Engineer: The target is a DUF1699 family protein from Methanosarcinaceae: MKIRVVSSRDEIPKIDPNENVIHFAFRPSNKDIFSLVKRCPNVEVIQIPSSYRSTLSKSIEMFLDMQNIKLIEGDVWGHR

The starting nanobody, numbered sequentially along its chain: EVQLVESGGGLVQAGGSLRLSCVASGIISDDSILAWYRQPPGNERDWVATIAGSLSKYADSVKGRFTVSRDNAKNTLYLQMNSLEPEDTATYYCWDVINGIWGQGTLVTVSS

Every structure and binding outcome here is computed, and nothing is measured.

The first step combines I33R, A35Y and T50I. Good or bad for predicted binding?

Analyst: Bad, by a wide margin, and the complex can't be modelled with confidence. In the starting binder, CDR1's Ile33 rests against the target's Phe34 and Phe63, Ala35 grazes its Ser59, and CDR2's Thr50 hydrogen-bonds to that serine. Charge beside aromatics, added bulk or the missing hydroxyl could each be responsible.

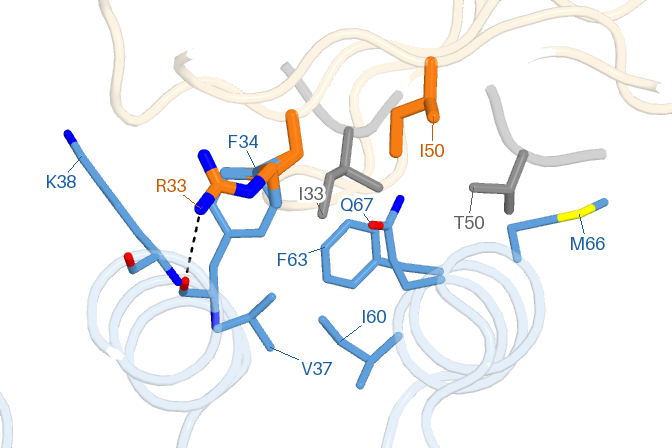
I33R and T50I near target Phe34, Phe63 and Met66, with old side chains gray, new ones orange and target residues blue. Each close-up shows one of several predicted models, with close polar atoms joined by dashes; some don't hold up in repeat predictions, and the text doesn't count them.

Engineer: Is predicted binding better after T50Q, S56T and K57R in CDR2?

Analyst: No, it's worse. Gln50 still hydrogen-bonds to the target's Ser59 but gives up threonine's packing against Met66. Arg57 keeps the salt bridge to target Asp65 but loses lysine's contact with Met62. Binder position 56 only brushes Met66 either way. Poorer methionine coverage may be the cost.

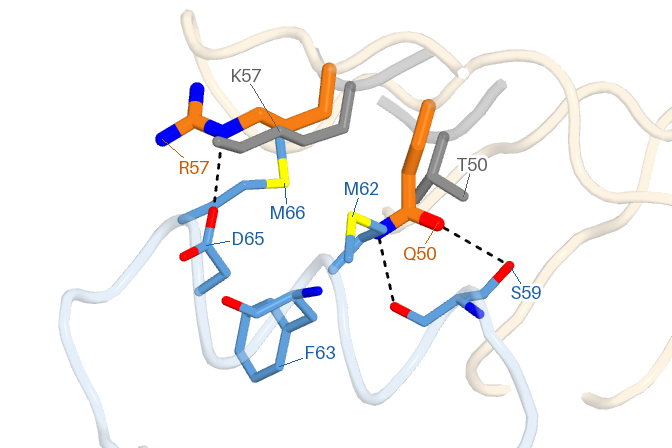
T50Q and K57R with target Ser59, Met62, Asp65 and Met66.

Engineer: Real talk, is I98V bad news for binding?

Analyst: No, the prediction is about neutral. Though one carbon smaller, valine at this CDR3 position still lies against the target's Lys31 and Phe34. The starting design remains the current lead.

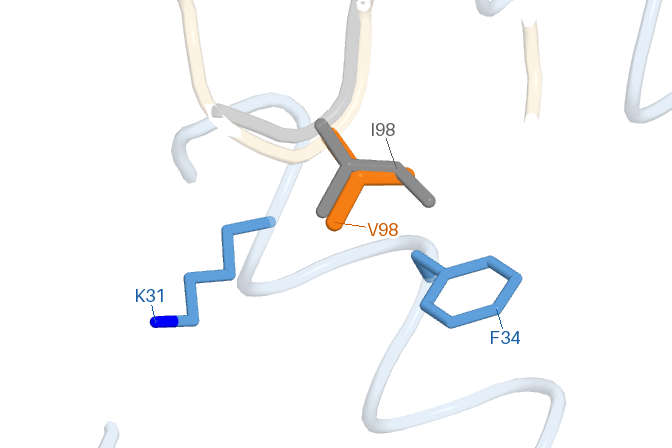
I98V beside target Lys31 and Phe34.

Engineer: Good or bad for binding: A35V alone?

Analyst: Very bad, as modelled, with no dependable placement on the target. The binder's Ala35 makes only glancing contact with target Ser59, yet two extra methyl groups are enough to upset the complex. I infer there is little room here.

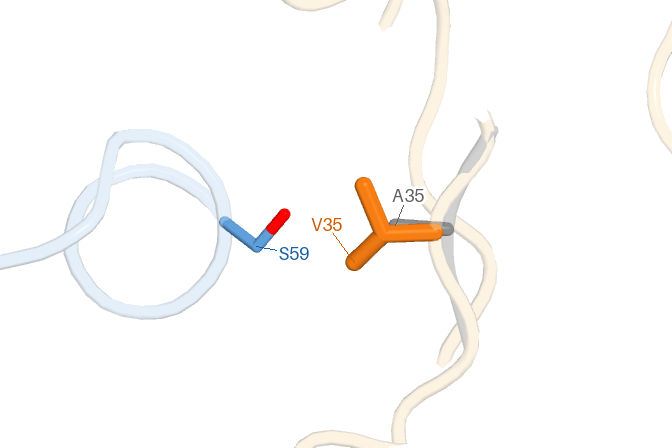
A35V near target Ser59, overlaid on the earlier pose.

Engineer: Is binding better after I33K, or not?

Analyst: Not. It's predicted to be far worse, and the binding position becomes uncertain. Isoleucine gives the target's Phe34 and Phe63 a compact hydrophobic partner. Lysine probably puts a charge where shedding its water is too costly.

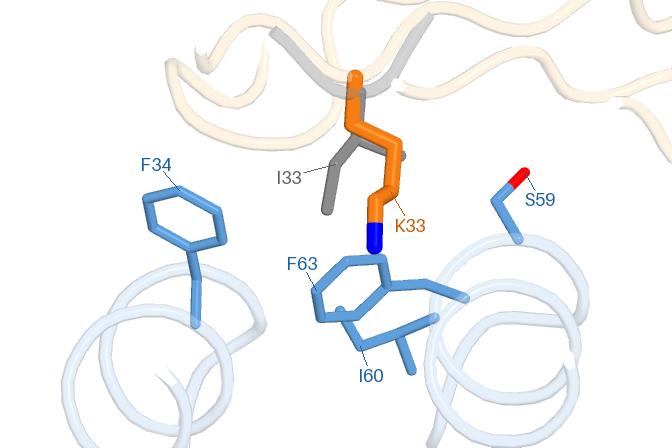
I33K near target Phe34 and Phe63, overlaid on the earlier pose.

Engineer: Is L55Y bad news for binding?

Analyst: Yes, predicted binding suffers badly. Tyrosine in this CDR2 position touches the target's Met66 just as leucine does, so the contacts don't explain the drop.

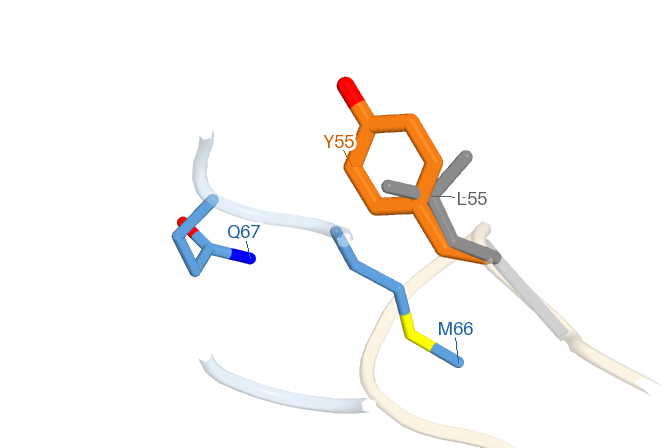
L55Y beside target Met66 and Gln67.

Engineer: Good or bad: D31N, I33L and G100D together?

Analyst: Good. Predicted binding improves, and this becomes the current lead. In CDR1, Asp31 only skims the target's Phe34 and Lys38, whereas Asn31 hydrogen-bonds to Lys38. Leu33 preserves the packing on Phe34 and Phe63. CDR3 position 100 has no lasting target contact before or after, and the binder's Trp95 loses touch with target Ser59. The new hydrogen bond may help, but no mutation can be credited separately.

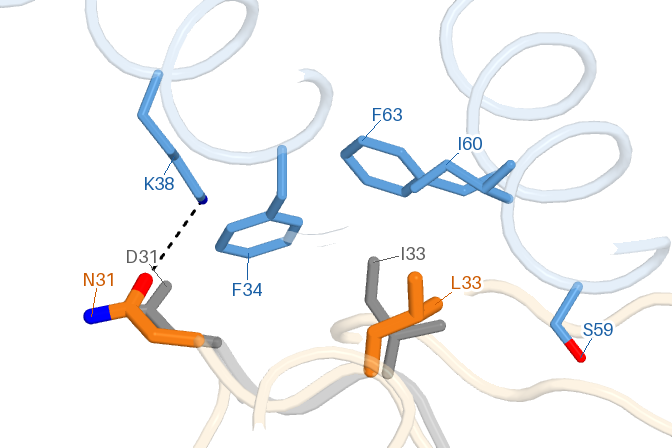
I33L and D31N with target Phe34, Lys38 and Phe63.

Engineer: Does binding get better with N31Y, L33M and I98R?

Analyst: No, it's computed to be much worse, with no trustworthy arrangement. These replace the asparagine bonded to target Lys38 and both aliphatic residues touching target Phe34. Arg98 might also be repelled by the target's Lys31, though the effects can't be separated.

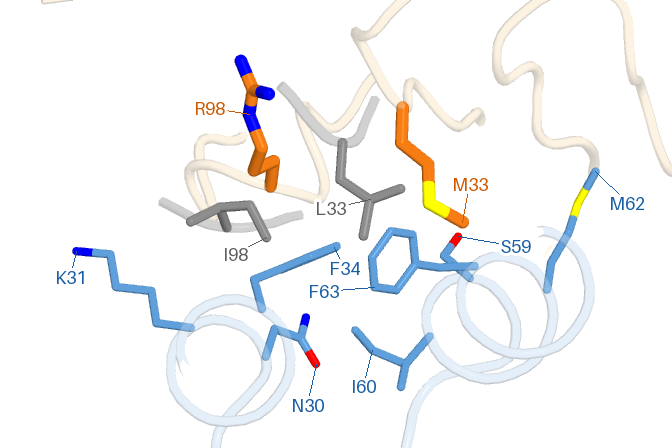
L33M and I98R near target Lys31, Phe34 and Phe63.

Engineer: Are T50N, A52V and K57R bad news?

Analyst: Yes, expected binding falls steeply, and the docking is unreliable. In the current lead, Thr50 engages the target's Ser59 and Met66, CDR2's Ala52 touches Phe63, and Lys57 spans Met62, Met66 and Asp65. Both steps containing K57R fare poorly, but both also replace Thr50, so blame stays uncertain.

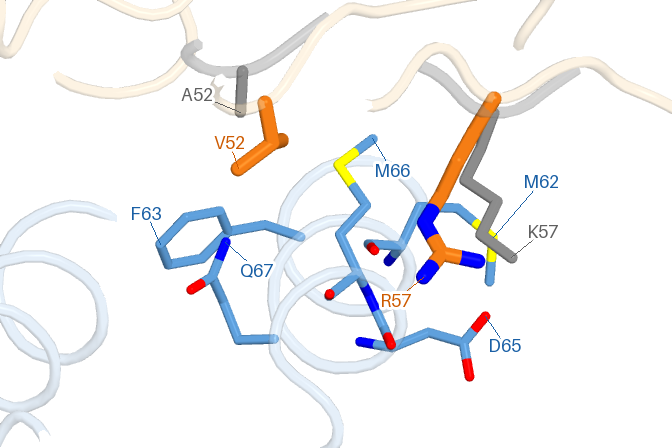
K57R and A52V near target Met62, Phe63, Asp65 and Met66, overlaid on the earlier pose.

Engineer: Good or bad for binding: A52Y?

Analyst: Good, the prediction improves. Alanine reaches only the target's Phe63, while tyrosine contacts both Phe63 and Phe34 and hydrogen-bonds to Lys38. The binder's Leu33 gives up its Phe34 contact. An aromatic ring with a polar tip seems well suited to two phenylalanines bordered by a lysine. A52Y joins the current lead.

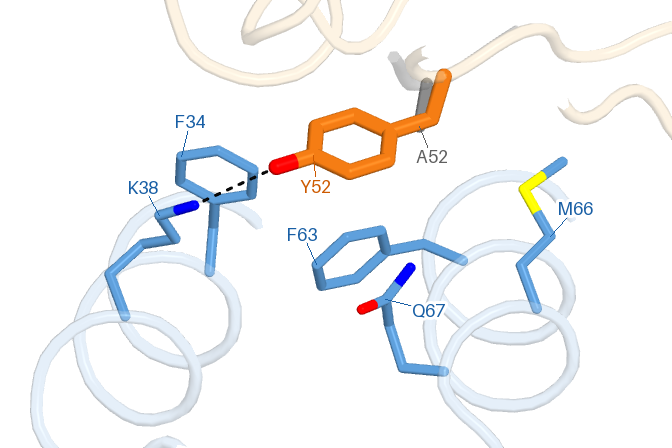
A52Y with target Phe34, Lys38 and Phe63.

Engineer: Is binding better after L33F, T50F and I98M, or not?

Analyst: Not. It's far worse in the prediction, which finds no convincing complex. Rings replace Leu33, against target Phe63, and Thr50, whose hydroxyl bonds to target Ser59. Flexible methionine replaces Ile98 beside target Lys31 and Phe34. Crowding is plausible, even with all three being hydrophobic.

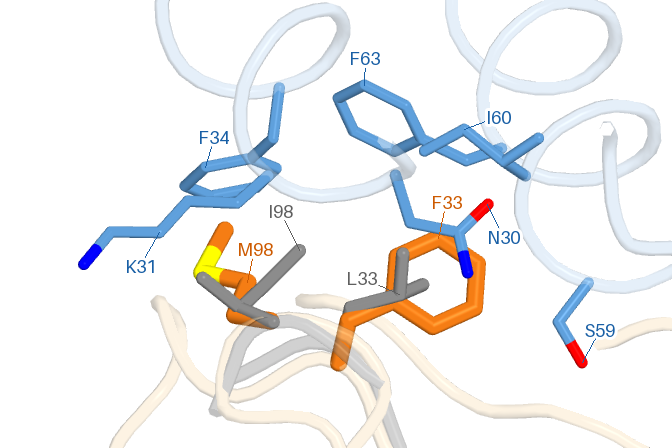
I98M and L33F near target Lys31, Phe34 and Phe63, overlaid on the earlier pose.

Engineer: Real talk, are L33K, A35L and Y52W bad news?

Analyst: Yes, modelled binding drops sharply, leaving the pose in doubt. Lysine at binder position 33 and a larger residue at 35 each hurt alone in earlier steps. Tryptophan also lacks the hydroxyl that Tyr52 offers target Lys38, but its own effect is hidden.

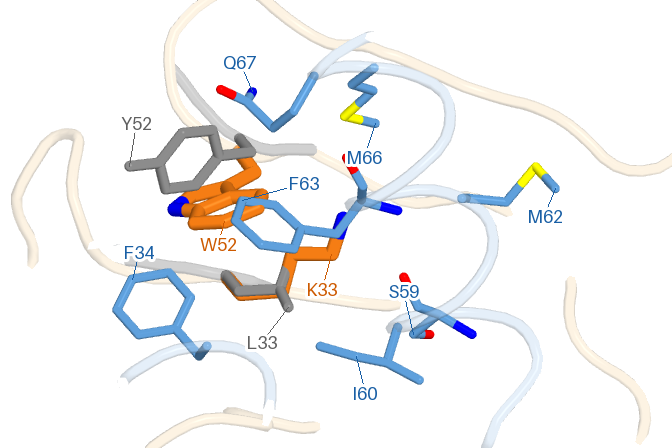
Y52W and L33K near target Phe34 and Phe63, overlaid on the earlier pose.

Engineer: Good or bad: A35Q, Y52R and I98V?

Analyst: Very bad for predicted binding, and no pose is credible. I98V was neutral alone, so suspicion falls on the others. Gln35 adds bulk near target Ser59, and Arg52 trades the ring against the target's phenylalanines for a positive charge near its Lys38.

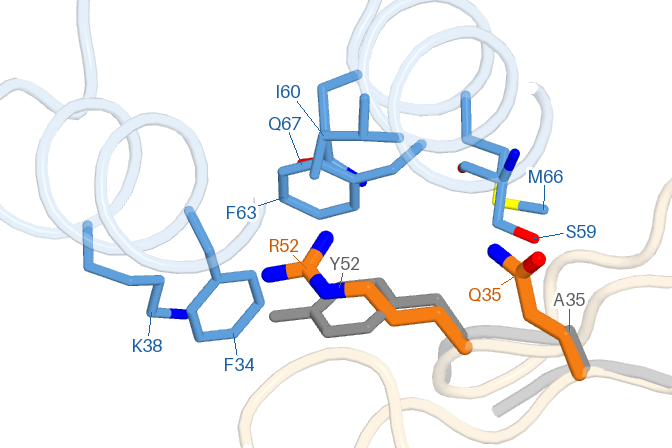
Y52R and A35Q near target Phe34, Lys38, Ser59 and Phe63, overlaid on the earlier pose.

Engineer: Is binding better after L55F, S56V and K57N?

Analyst: No, it's predicted to be worse. Binder position 55 still packs against target Met66, and 56 still grazes it. Asn57 retains both methionine contacts, and Thr50 gains one with target Met62, but the salt bridge to target Asp65 disappears. That loss may matter, as may another ring at 55.

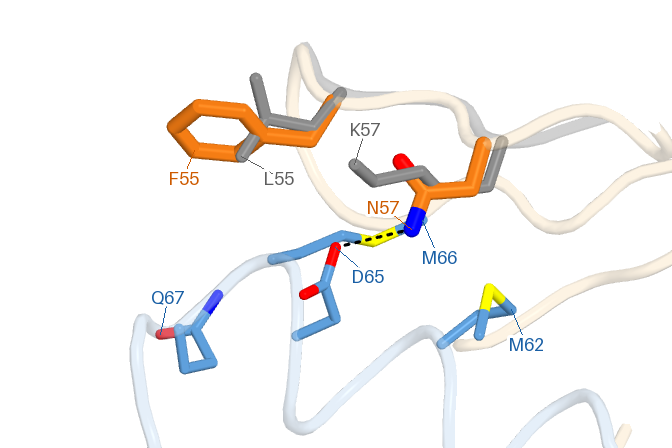
K57N and L55F with target Met62, Asp65 and Met66.

Engineer: Are I51M, L55M and V97H bad news for binding?

Analyst: Yes, computed binding suffers heavily. In CDR2, Met51 loses isoleucine's faint contact with target Met66, while Met55 still touches it. In CDR3, Val97 lies against the target's Asn30 and Ser59. His97 keeps Asn30, swaps Ser59 for Ile60 and hydrogen-bonds to Ser57. The binder's Leu33 regains target Phe34, while Ile98 loses target Lys31. These mixed changes don't clearly explain so large a fall.

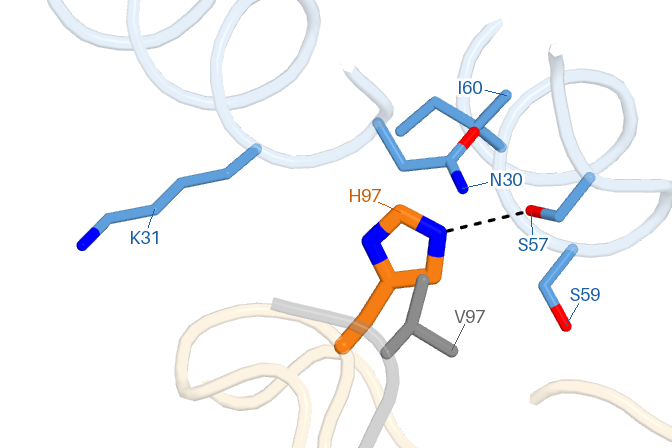
V97H with target Asn30, Ser57, Ser59 and Ile60.

Engineer: Good or bad for binding: S56K?

Analyst: Neither, as predicted binding is about the same. Serine and lysine both merely brush target Met66, which suggests a tolerant edge position. The current lead stays.

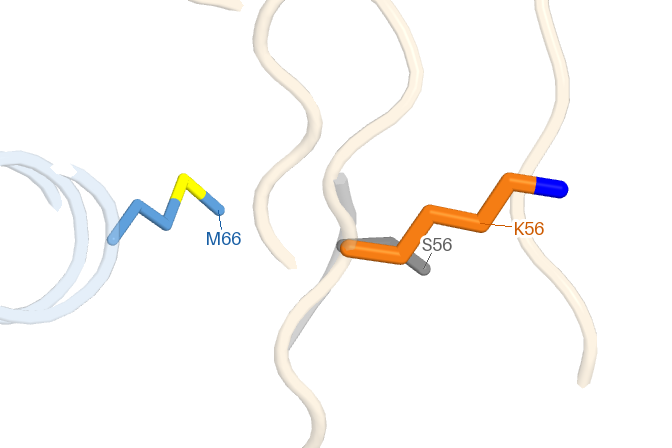
S56K near target Met66.

Engineer: Which design is best overall?

Analyst: The one carrying D31N, I33L, A52Y and G100D. It has a confidently modelled interface and is predicted to bind far better than the start: EVQLVESGGGLVQAGGSLRLSCVASGIISDNSLLAWYRQPPGNERDWVATIYGSLSKYADSVKGRFTVSRDNAKNTLYLQMNSLEPEDTATYYCWDVINDIWGQGTLVTVSS

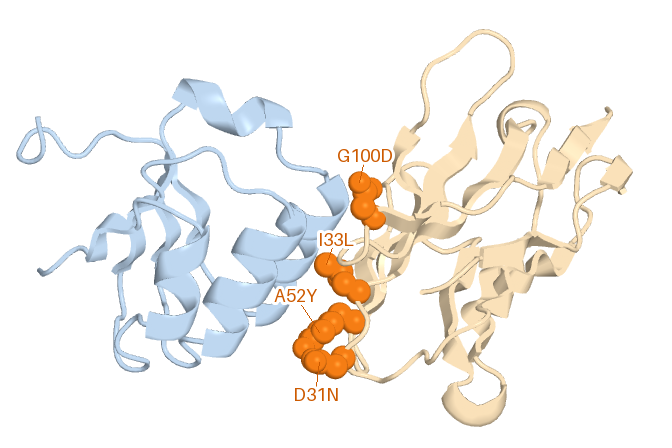
The whole final complex, with the target pale blue, the binder pale orange and the changed side chains as orange spheres.

Engineer: What does this target want from a binder?

Analyst: The predictions favor hydrophobic cover for its Phe34 and Phe63: leucine or isoleucine at binder position 33, isoleucine or valine at 98, and tyrosine at 52. Tyr52 and Asn31 also hydrogen-bond to the target's Lys38.

Target Ser59 takes hydrogen bonds from Thr50 and framework Tyr37, with the binder's Trp95 and Val97 packed nearby. The target's Met62 and Met66 are covered by framework Trp47, Thr50, Leu55 and Lys57, which also pairs with target Asp65.

The clearest things to avoid in the binder are lysine at 33, anything larger than alanine at 35, and tyrosine at 55. Keeping Thr50 and Lys57 is also favored, though that evidence comes only from combined mutations.